Student: The target is an ANTAR domain-containing protein from Rhodococcus spelaei, possibly just one domain of it: MNVFGYTDHGFGEVEEAMLELYTTAATGAIRSARRYRRAVAVIEQLRRALESRAVIDQAEGVIMAARGVDAAGAFVVLVEQSQHQNVKVRELAERIVGEMNSGDGRPLPETTSVSPRLS

The starting design is a 66-residue minibinder: SSSSKEARKARNKYMYDMYKKIKKLAEKELKEAEKEGGDDDNEDFIKILKRNIKRLNKVMKKLASQ

Backbone model:
Amino acid sequence: MNVFGYTDHGFGEVEEAMLELYTTAATGAIRSARRYRRAVAVIEQLRRALESRAVIDQAEGVIMAARGVDAAGAFVVLVEQSQHQNVKVRELAERIVGEMNSGDGRPLPETTSVSPRLS
Amino acid sequence: SSSSKEARKARNKYMYDMYKKIKKLAEKELKEAEKEGGDDDNEDFIKILKRNIKRLNKVMKKLASQ
């Protein structure tokens, strides 16, 4: 159950897809190195989508609390800020969540060693 | 007001496009596997890719209908 009021959009189906491929690869049912790599490539894209979803959901929660909008409205705020700042939605979401963890809402440019997406 | 309905449509479109990219990758891998043919590993891989594509289609259909 998601406390932020998400609509049902089949989130469990993506998780099931990832688990099925992962289990097959992990149990050695795919013995060809080429086919294993191909399965892993799909698994990694599914994983990236789930991780992007999770951090976007967290940033939406911050915006929902700050502005009194629902999750879809919070996403629109993310997209508008993303376009205004010329930063990908996921990366903006990561900044918002990182600012919340710092406790004062200020960006902390050195909180990671990752190169931020700067315009 | 465009706030709630347009916001929901924008979020659904973003998620749809993300899953569409993954579906395209899985379809590419399925086509490559079907070209290889004939061994037990490959048959299992093909079945699982087809099921994954079916799941992605289901999610994408729900997103498109909302």

Where does it sit?

Tutor: Its two helices lie against a largely helical surface. The first runs from the target's F75 past L46 to R34, R35 and R38, and the second returns toward the target's E20, E16 and E13. All structures and binding effects here are model predictions, and experiments might disagree. Each trial mutates the parent, the best binder so far.

Student: Does R11N/V59K make a better binder?

Tutor: No, a worse one, by prediction. In the parent, first-helix R11 forms salt bridges with target D57 and E60, while second-helix V59 rests against target G10 and E13. Asparagine gives up the charge those bridges need, but the variant cannot be placed reliably, and either mutation could be responsible.

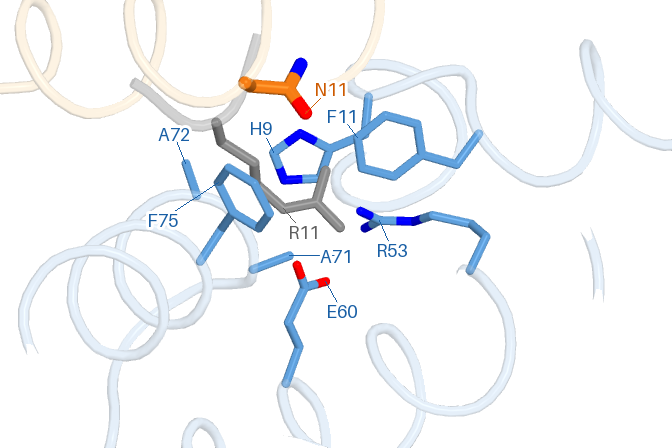
R11N near target R53, E60 and F75, with the old side chain gray, the new one orange and target residues blue. Only one of the repeated predictions is pictured each time, with dashes for its possible hydrogen bonds; a bond that most other predictions lack is treated as absent in the text.

Student: Can you tell me whether R8K improves affinity?

Tutor: No, predicted affinity is steady. Both side chains are positive, and both merely graze target A72 from the first helix, so there seems little to gain or lose.

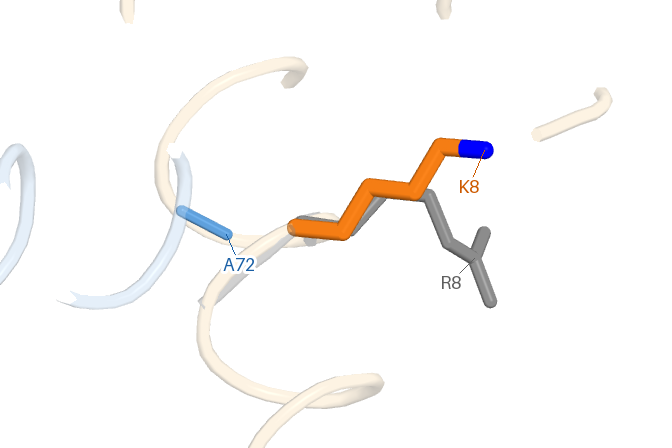
R8K beside target A72.

Student: What does D39Y/N52Y do to affinity?

Tutor: Nothing meaningful, as modelled. The parent's loop residue D39 pairs with target R35, and its second-helix N52 touches target A17 and L21. The tyrosine variant's placement is uncertain, so the tie says little about those contacts. The parent stays.

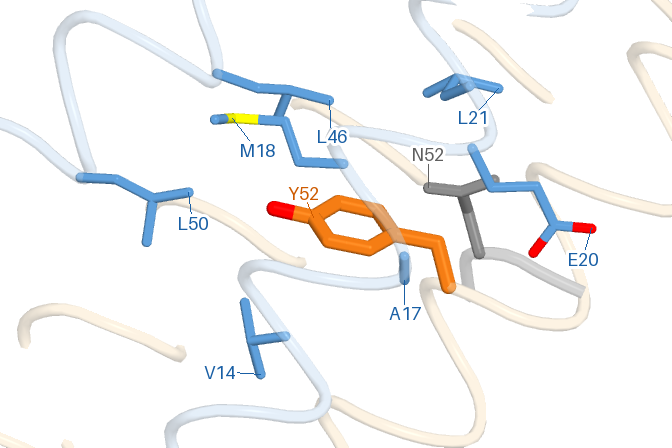
N52Y among target A17, E20 and L21.

Student: Would A10V/L56K be preferred over the parent?

Tutor: No, the parent is predicted to bind better. Its first-helix A10 brushes target F75, and its second-helix L56 brushes target V14 and L46. A lysine near those nonpolar groups could be costly, though there is no dependable structure to check.

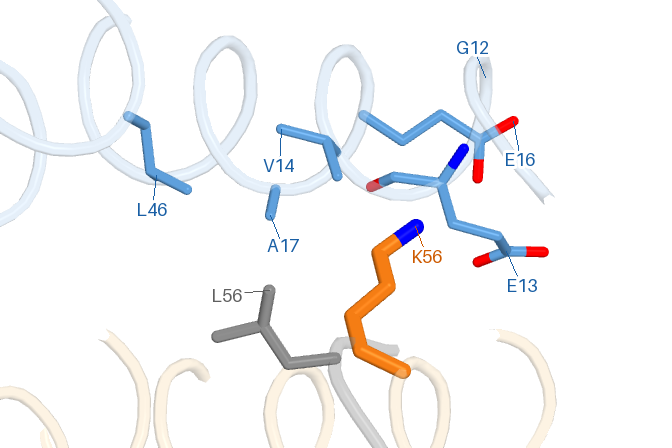
L56K near target V14, A17 and L46.

Student: F45I: keep or toss?

Tutor: Keep; predicted binding improves. On the second helix, phenylalanine lies against target I30, R35, R38 and A39, whereas isoleucine meets target Y36 and A39. The binder shifts, bringing its A26 to target L46 and taking its Y14 off target I56. The smaller, branched side chain may allow a better overall seating. This becomes the parent.

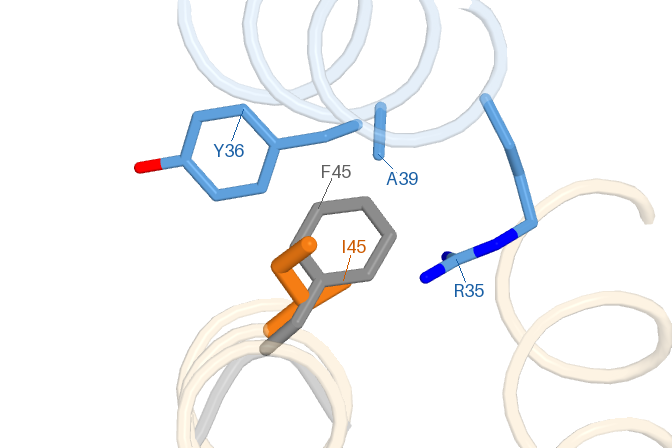
F45I with target R35, Y36 and A39.

Student: Does A10L/I22V make a better binder?

Tutor: Yes, the prediction says it does. Both are on the first helix. Leucine reaches properly onto target F75, which alanine only skims, and valine retains target Q45 and L46 while adding A49. Better nonpolar fit is a plausible reason, though the credit is shared. Both carry forward.

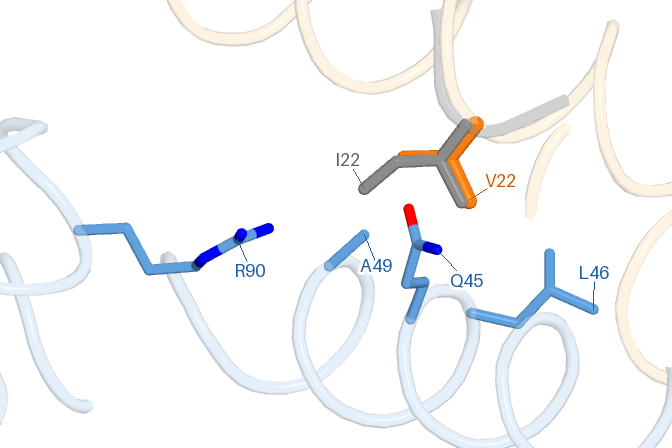
I22V against target Q45, L46 and A49.

Student: Is affinity improved by Y19K/E36Q?

Tutor: No, computed affinity is steady. On the first helix, K19 keeps tyrosine's contact with target A49 and adds hydrogen bonds to that residue's backbone and to target S52. Q36 still touches target R35 but loses the salt bridge. Gain and loss may cancel, and the parent stands.

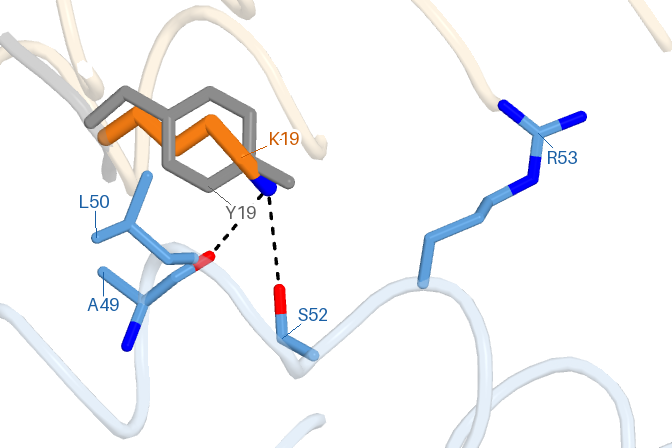
Y19K near target A49, S52 and R53.

Student: What does E36D/I45V do to affinity?

Tutor: It lowers the predicted affinity. The binder's D36 still pairs with target R35, and its V45 still meets target Y36 and A39. Each side chain is a carbon shorter, which might loosen the fit, but the unchanged partners don't explain the drop.

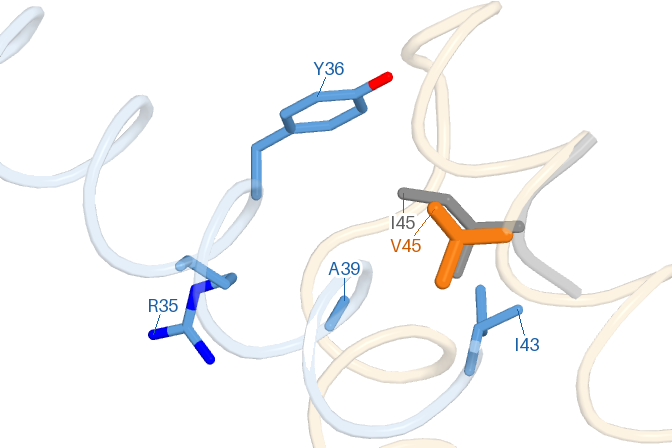
I45V beside target Y36 and A39.

Student: Would E29N be preferred for engaging the target?

Tutor: No, the parent is expected to bind far better. Its E29, on the first helix, lies against target R38, A39 and V42. As a lone mutation, this shows the position is sensitive. Asparagine is shorter and neutral, but with no trustworthy placement I can't say which matters, if either.

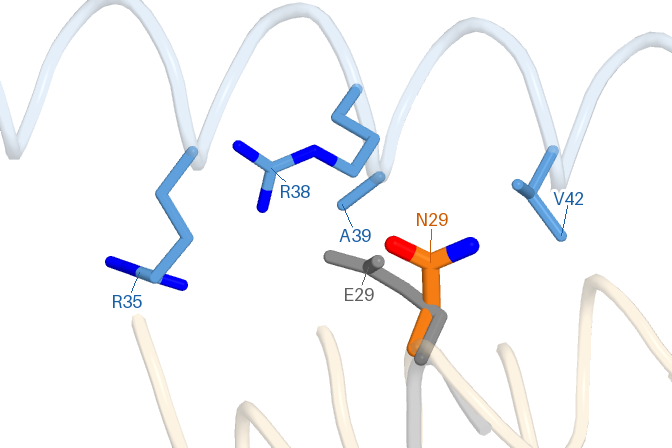
E29N near target R38, A39 and V42.

Student: E29V/R55L: keep or toss?

Tutor: Toss; modelled binding worsens. V29 retains target R38 and V42 but loses A39. On the second helix, R55 contacts target L50, whereas leucine only grazes target E13 and A17. The binder also shifts, and its I45 leaves target Y36, so the cost may be spread out.

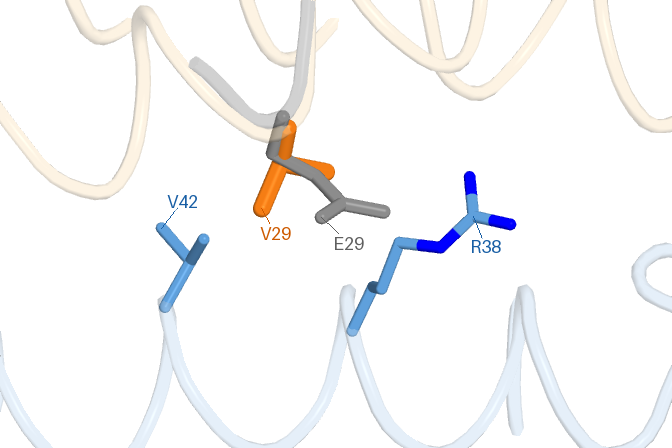
E29V with target R38 and V42.

Student: Does Y14L/E29F make a better binder?

Tutor: No, a far worse one in the prediction, with no reliable bound arrangement. Leucine replaces a first-helix ring that rests on target F75 and V89, and phenylalanine may crowd the space by target R38 and V42. Either could do the damage.

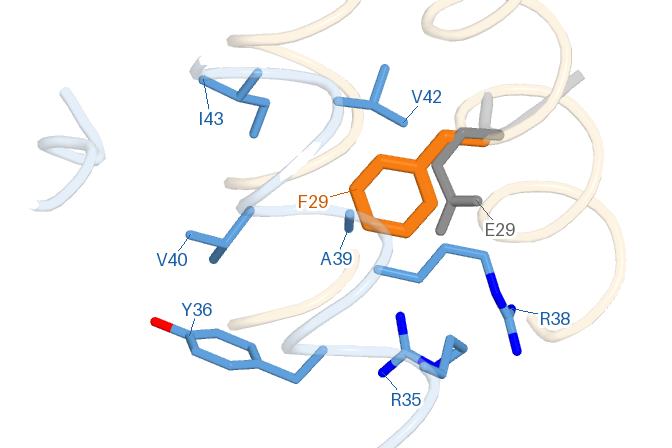
E29F near target R38, A39 and V42.

Student: Tell me whether M18T/E36D improves affinity.

Tutor: No, predicted affinity drops sharply. The parent's first-helix M18 covers target A49, and its E36 pairs with target R35. Both replacements have less reach, and threonine suits helices less well, but these are guesses because the variant's position is unresolved.

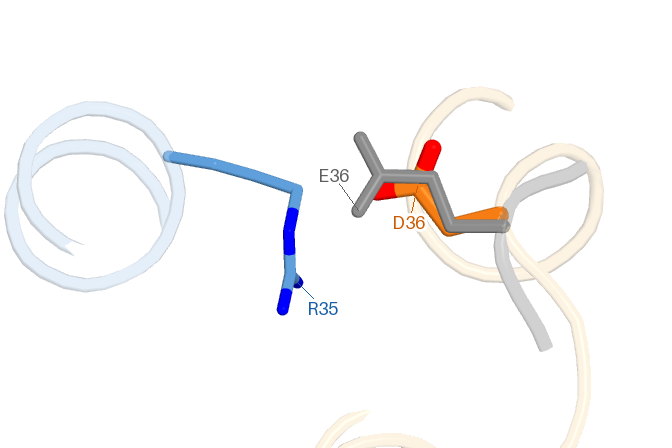
E36D beside target R35.

Student: What does L10F/M15E do to affinity?

Tutor: It is predicted to lower it. On the parent's first helix, L10 meets target F75 and M15 meets target R53. Glutamate near arginine sounds attractive, yet no convincing complex emerges. The ring may be too bulky, or position 15 may prefer a nonpolar surface.

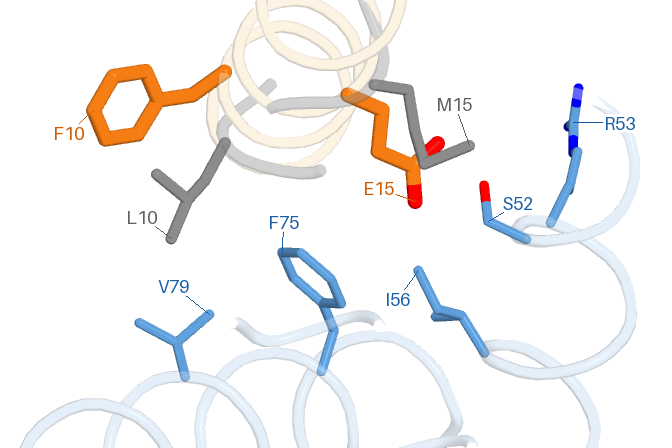
L10F/M15E near target R53, I56 and F75.

Student: Would S2L/M15F be preferred over the parent?

Tutor: Yes, it is predicted to bind better. In the N-terminal loop, serine has no lasting partner, but leucine finds target V76. F15 keeps target R53 and adds I56. The binder resettles, with its Y14 also reaching target I56 and its A26 leaving target L46. Extra nonpolar coverage probably helps, and the pair enters the parent together.

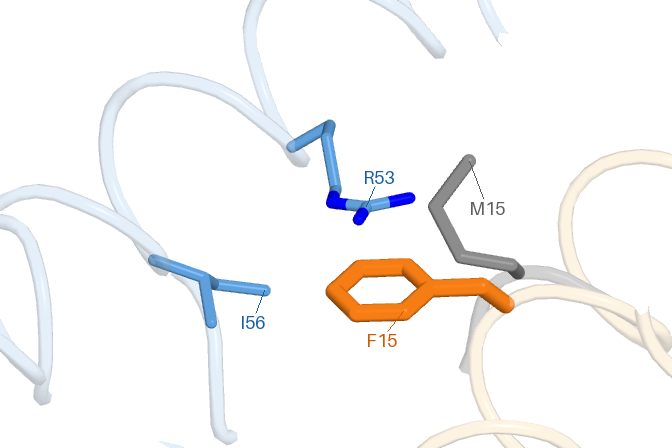
M15F against target R53 and I56.

Student: A7V/R55N: keep or toss?

Tutor: Toss; computed binding worsens. First-helix V7 adds target F75 and V76 to alanine's contact with A72. However, N55 loses arginine's salt bridge to target E20 and finds no stable partner. The binder moves, and its L10 comes off target F75. These losses seem to outweigh the added contacts.

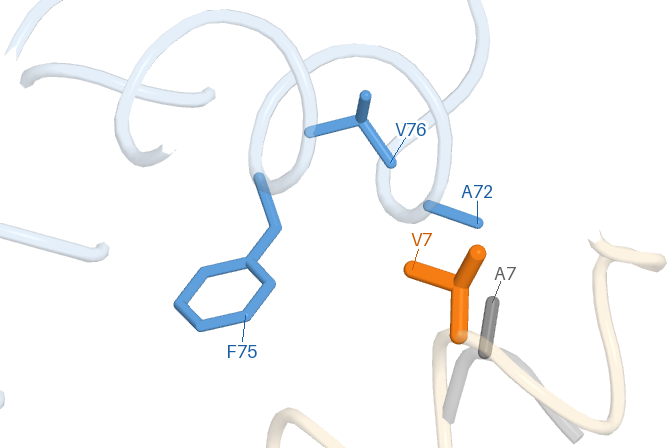
A7V with target A72, F75 and V76.

Student: Does V22Q/E29S make a better binder?

Tutor: No, a worse one, as modelled. Q22 keeps target Q45 but trades L46 for A49, and S29 still touches target R38 while losing both the salt bridge to it and the contact with V42. Two polar replacements may leave the target's L46 and V42 poorly covered.

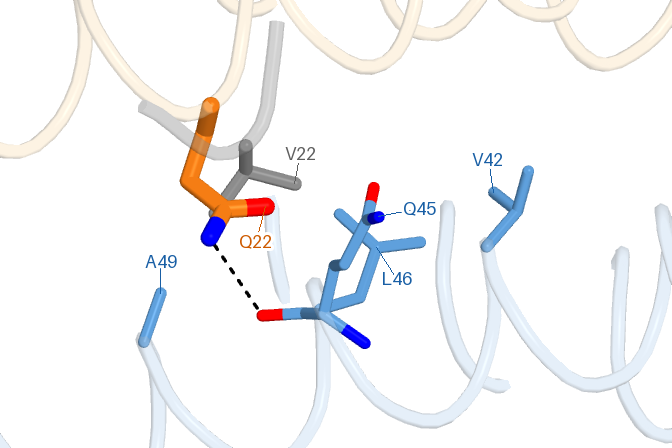
V22Q among target Q45, L46 and A49.

Student: Can you say whether A7I/R11A improves affinity?

Tutor: No, predicted affinity drops steeply. I7 adds target V76, but A11 cannot form arginine's salt bridges with target D57 and E60. The binder shifts, and its L10 and Y14 both leave target F75. Losing the arginine is a reasonable suspect, though extra bulk at position 7 could also displace the helix.

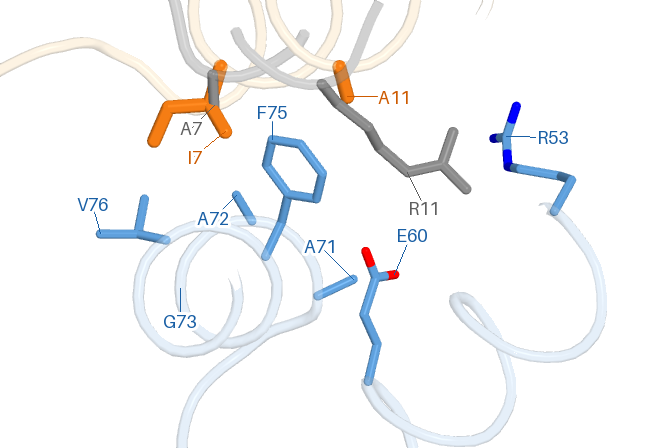
A7I/R11A near target E60, A72, F75 and V76.

Student: What does E29T/L49D do to affinity?

Tutor: It greatly raises the predicted affinity. T29 stays against target R38 but gives up the salt bridge and the contact with V42. Second-helix L49 only skims those target residues, and D49 has no persistent partner. Elsewhere, the binder's E32 settles against target R38 and its N52 hydrogen-bonds to the backbone of target A17, while its N42 loses a hydrogen bond to target R35. Aspartate might complement the nearby arginines from a distance, but the contacts don't account for so large a gain, and neither mutation can be credited alone. Both are kept.

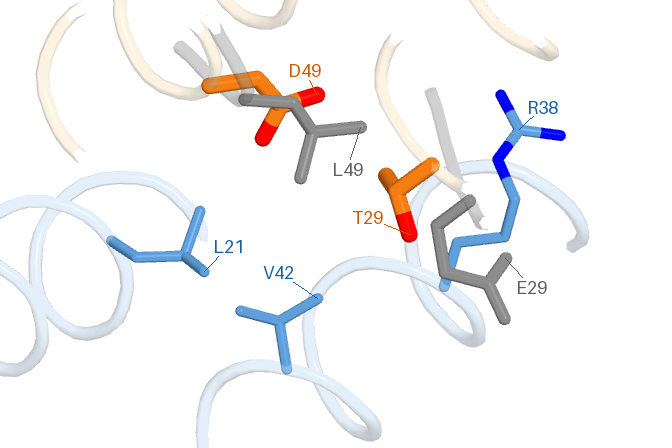
E29T/L49D near target L21, R38 and V42.

Student: Which design is best overall?

Tutor: That one, which combines S2L/A10L/M15F/I22V/E29T/F45I/L49D. It has a confidently modelled interface and is predicted to bind far better than the start: SLSSKEARKLRNKYFYDMYKKVKKLAEKTLKEAEKEGGDDDNEDIIKIDKRNIKRLNKVMKKLASQ

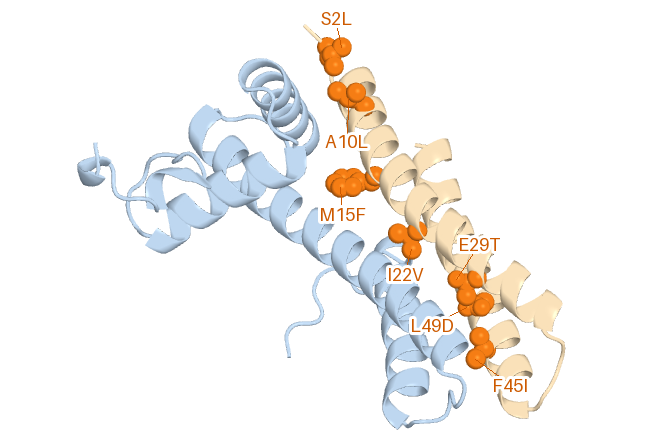
The final complex, with the target pale blue, the binder pale orange and side chains that differ from the start as orange spheres.

Student: So what does this target want from a binder?

Tutor: The predictions favor nonpolar coverage along the first helix. The binder's L2, L10, Y14 and F15 cover the target's V76, F75 and I56, while its M18, V22 and L25 follow the target's A49, L46 and V42. On the second helix, isoleucine is favored over phenylalanine at position 45, ending up against target I30 and R35.

They also favor matched charges around that strip: binder R11 for target D57 and E60; binder E32, E36, D39 and D41 for the target's R34, R35 and R38 cluster; and binder R51, R55 and K58 for target E20, E16 and E13. Binder position 29 is delicate, with threonine favored in the company of D49, and asparagine strongly disfavored.

Be wary of removing the binder's R11 or R55, enlarging its A7 or shortening its E36. Each is predicted to weaken binding in every variant containing it, although always alongside another mutation.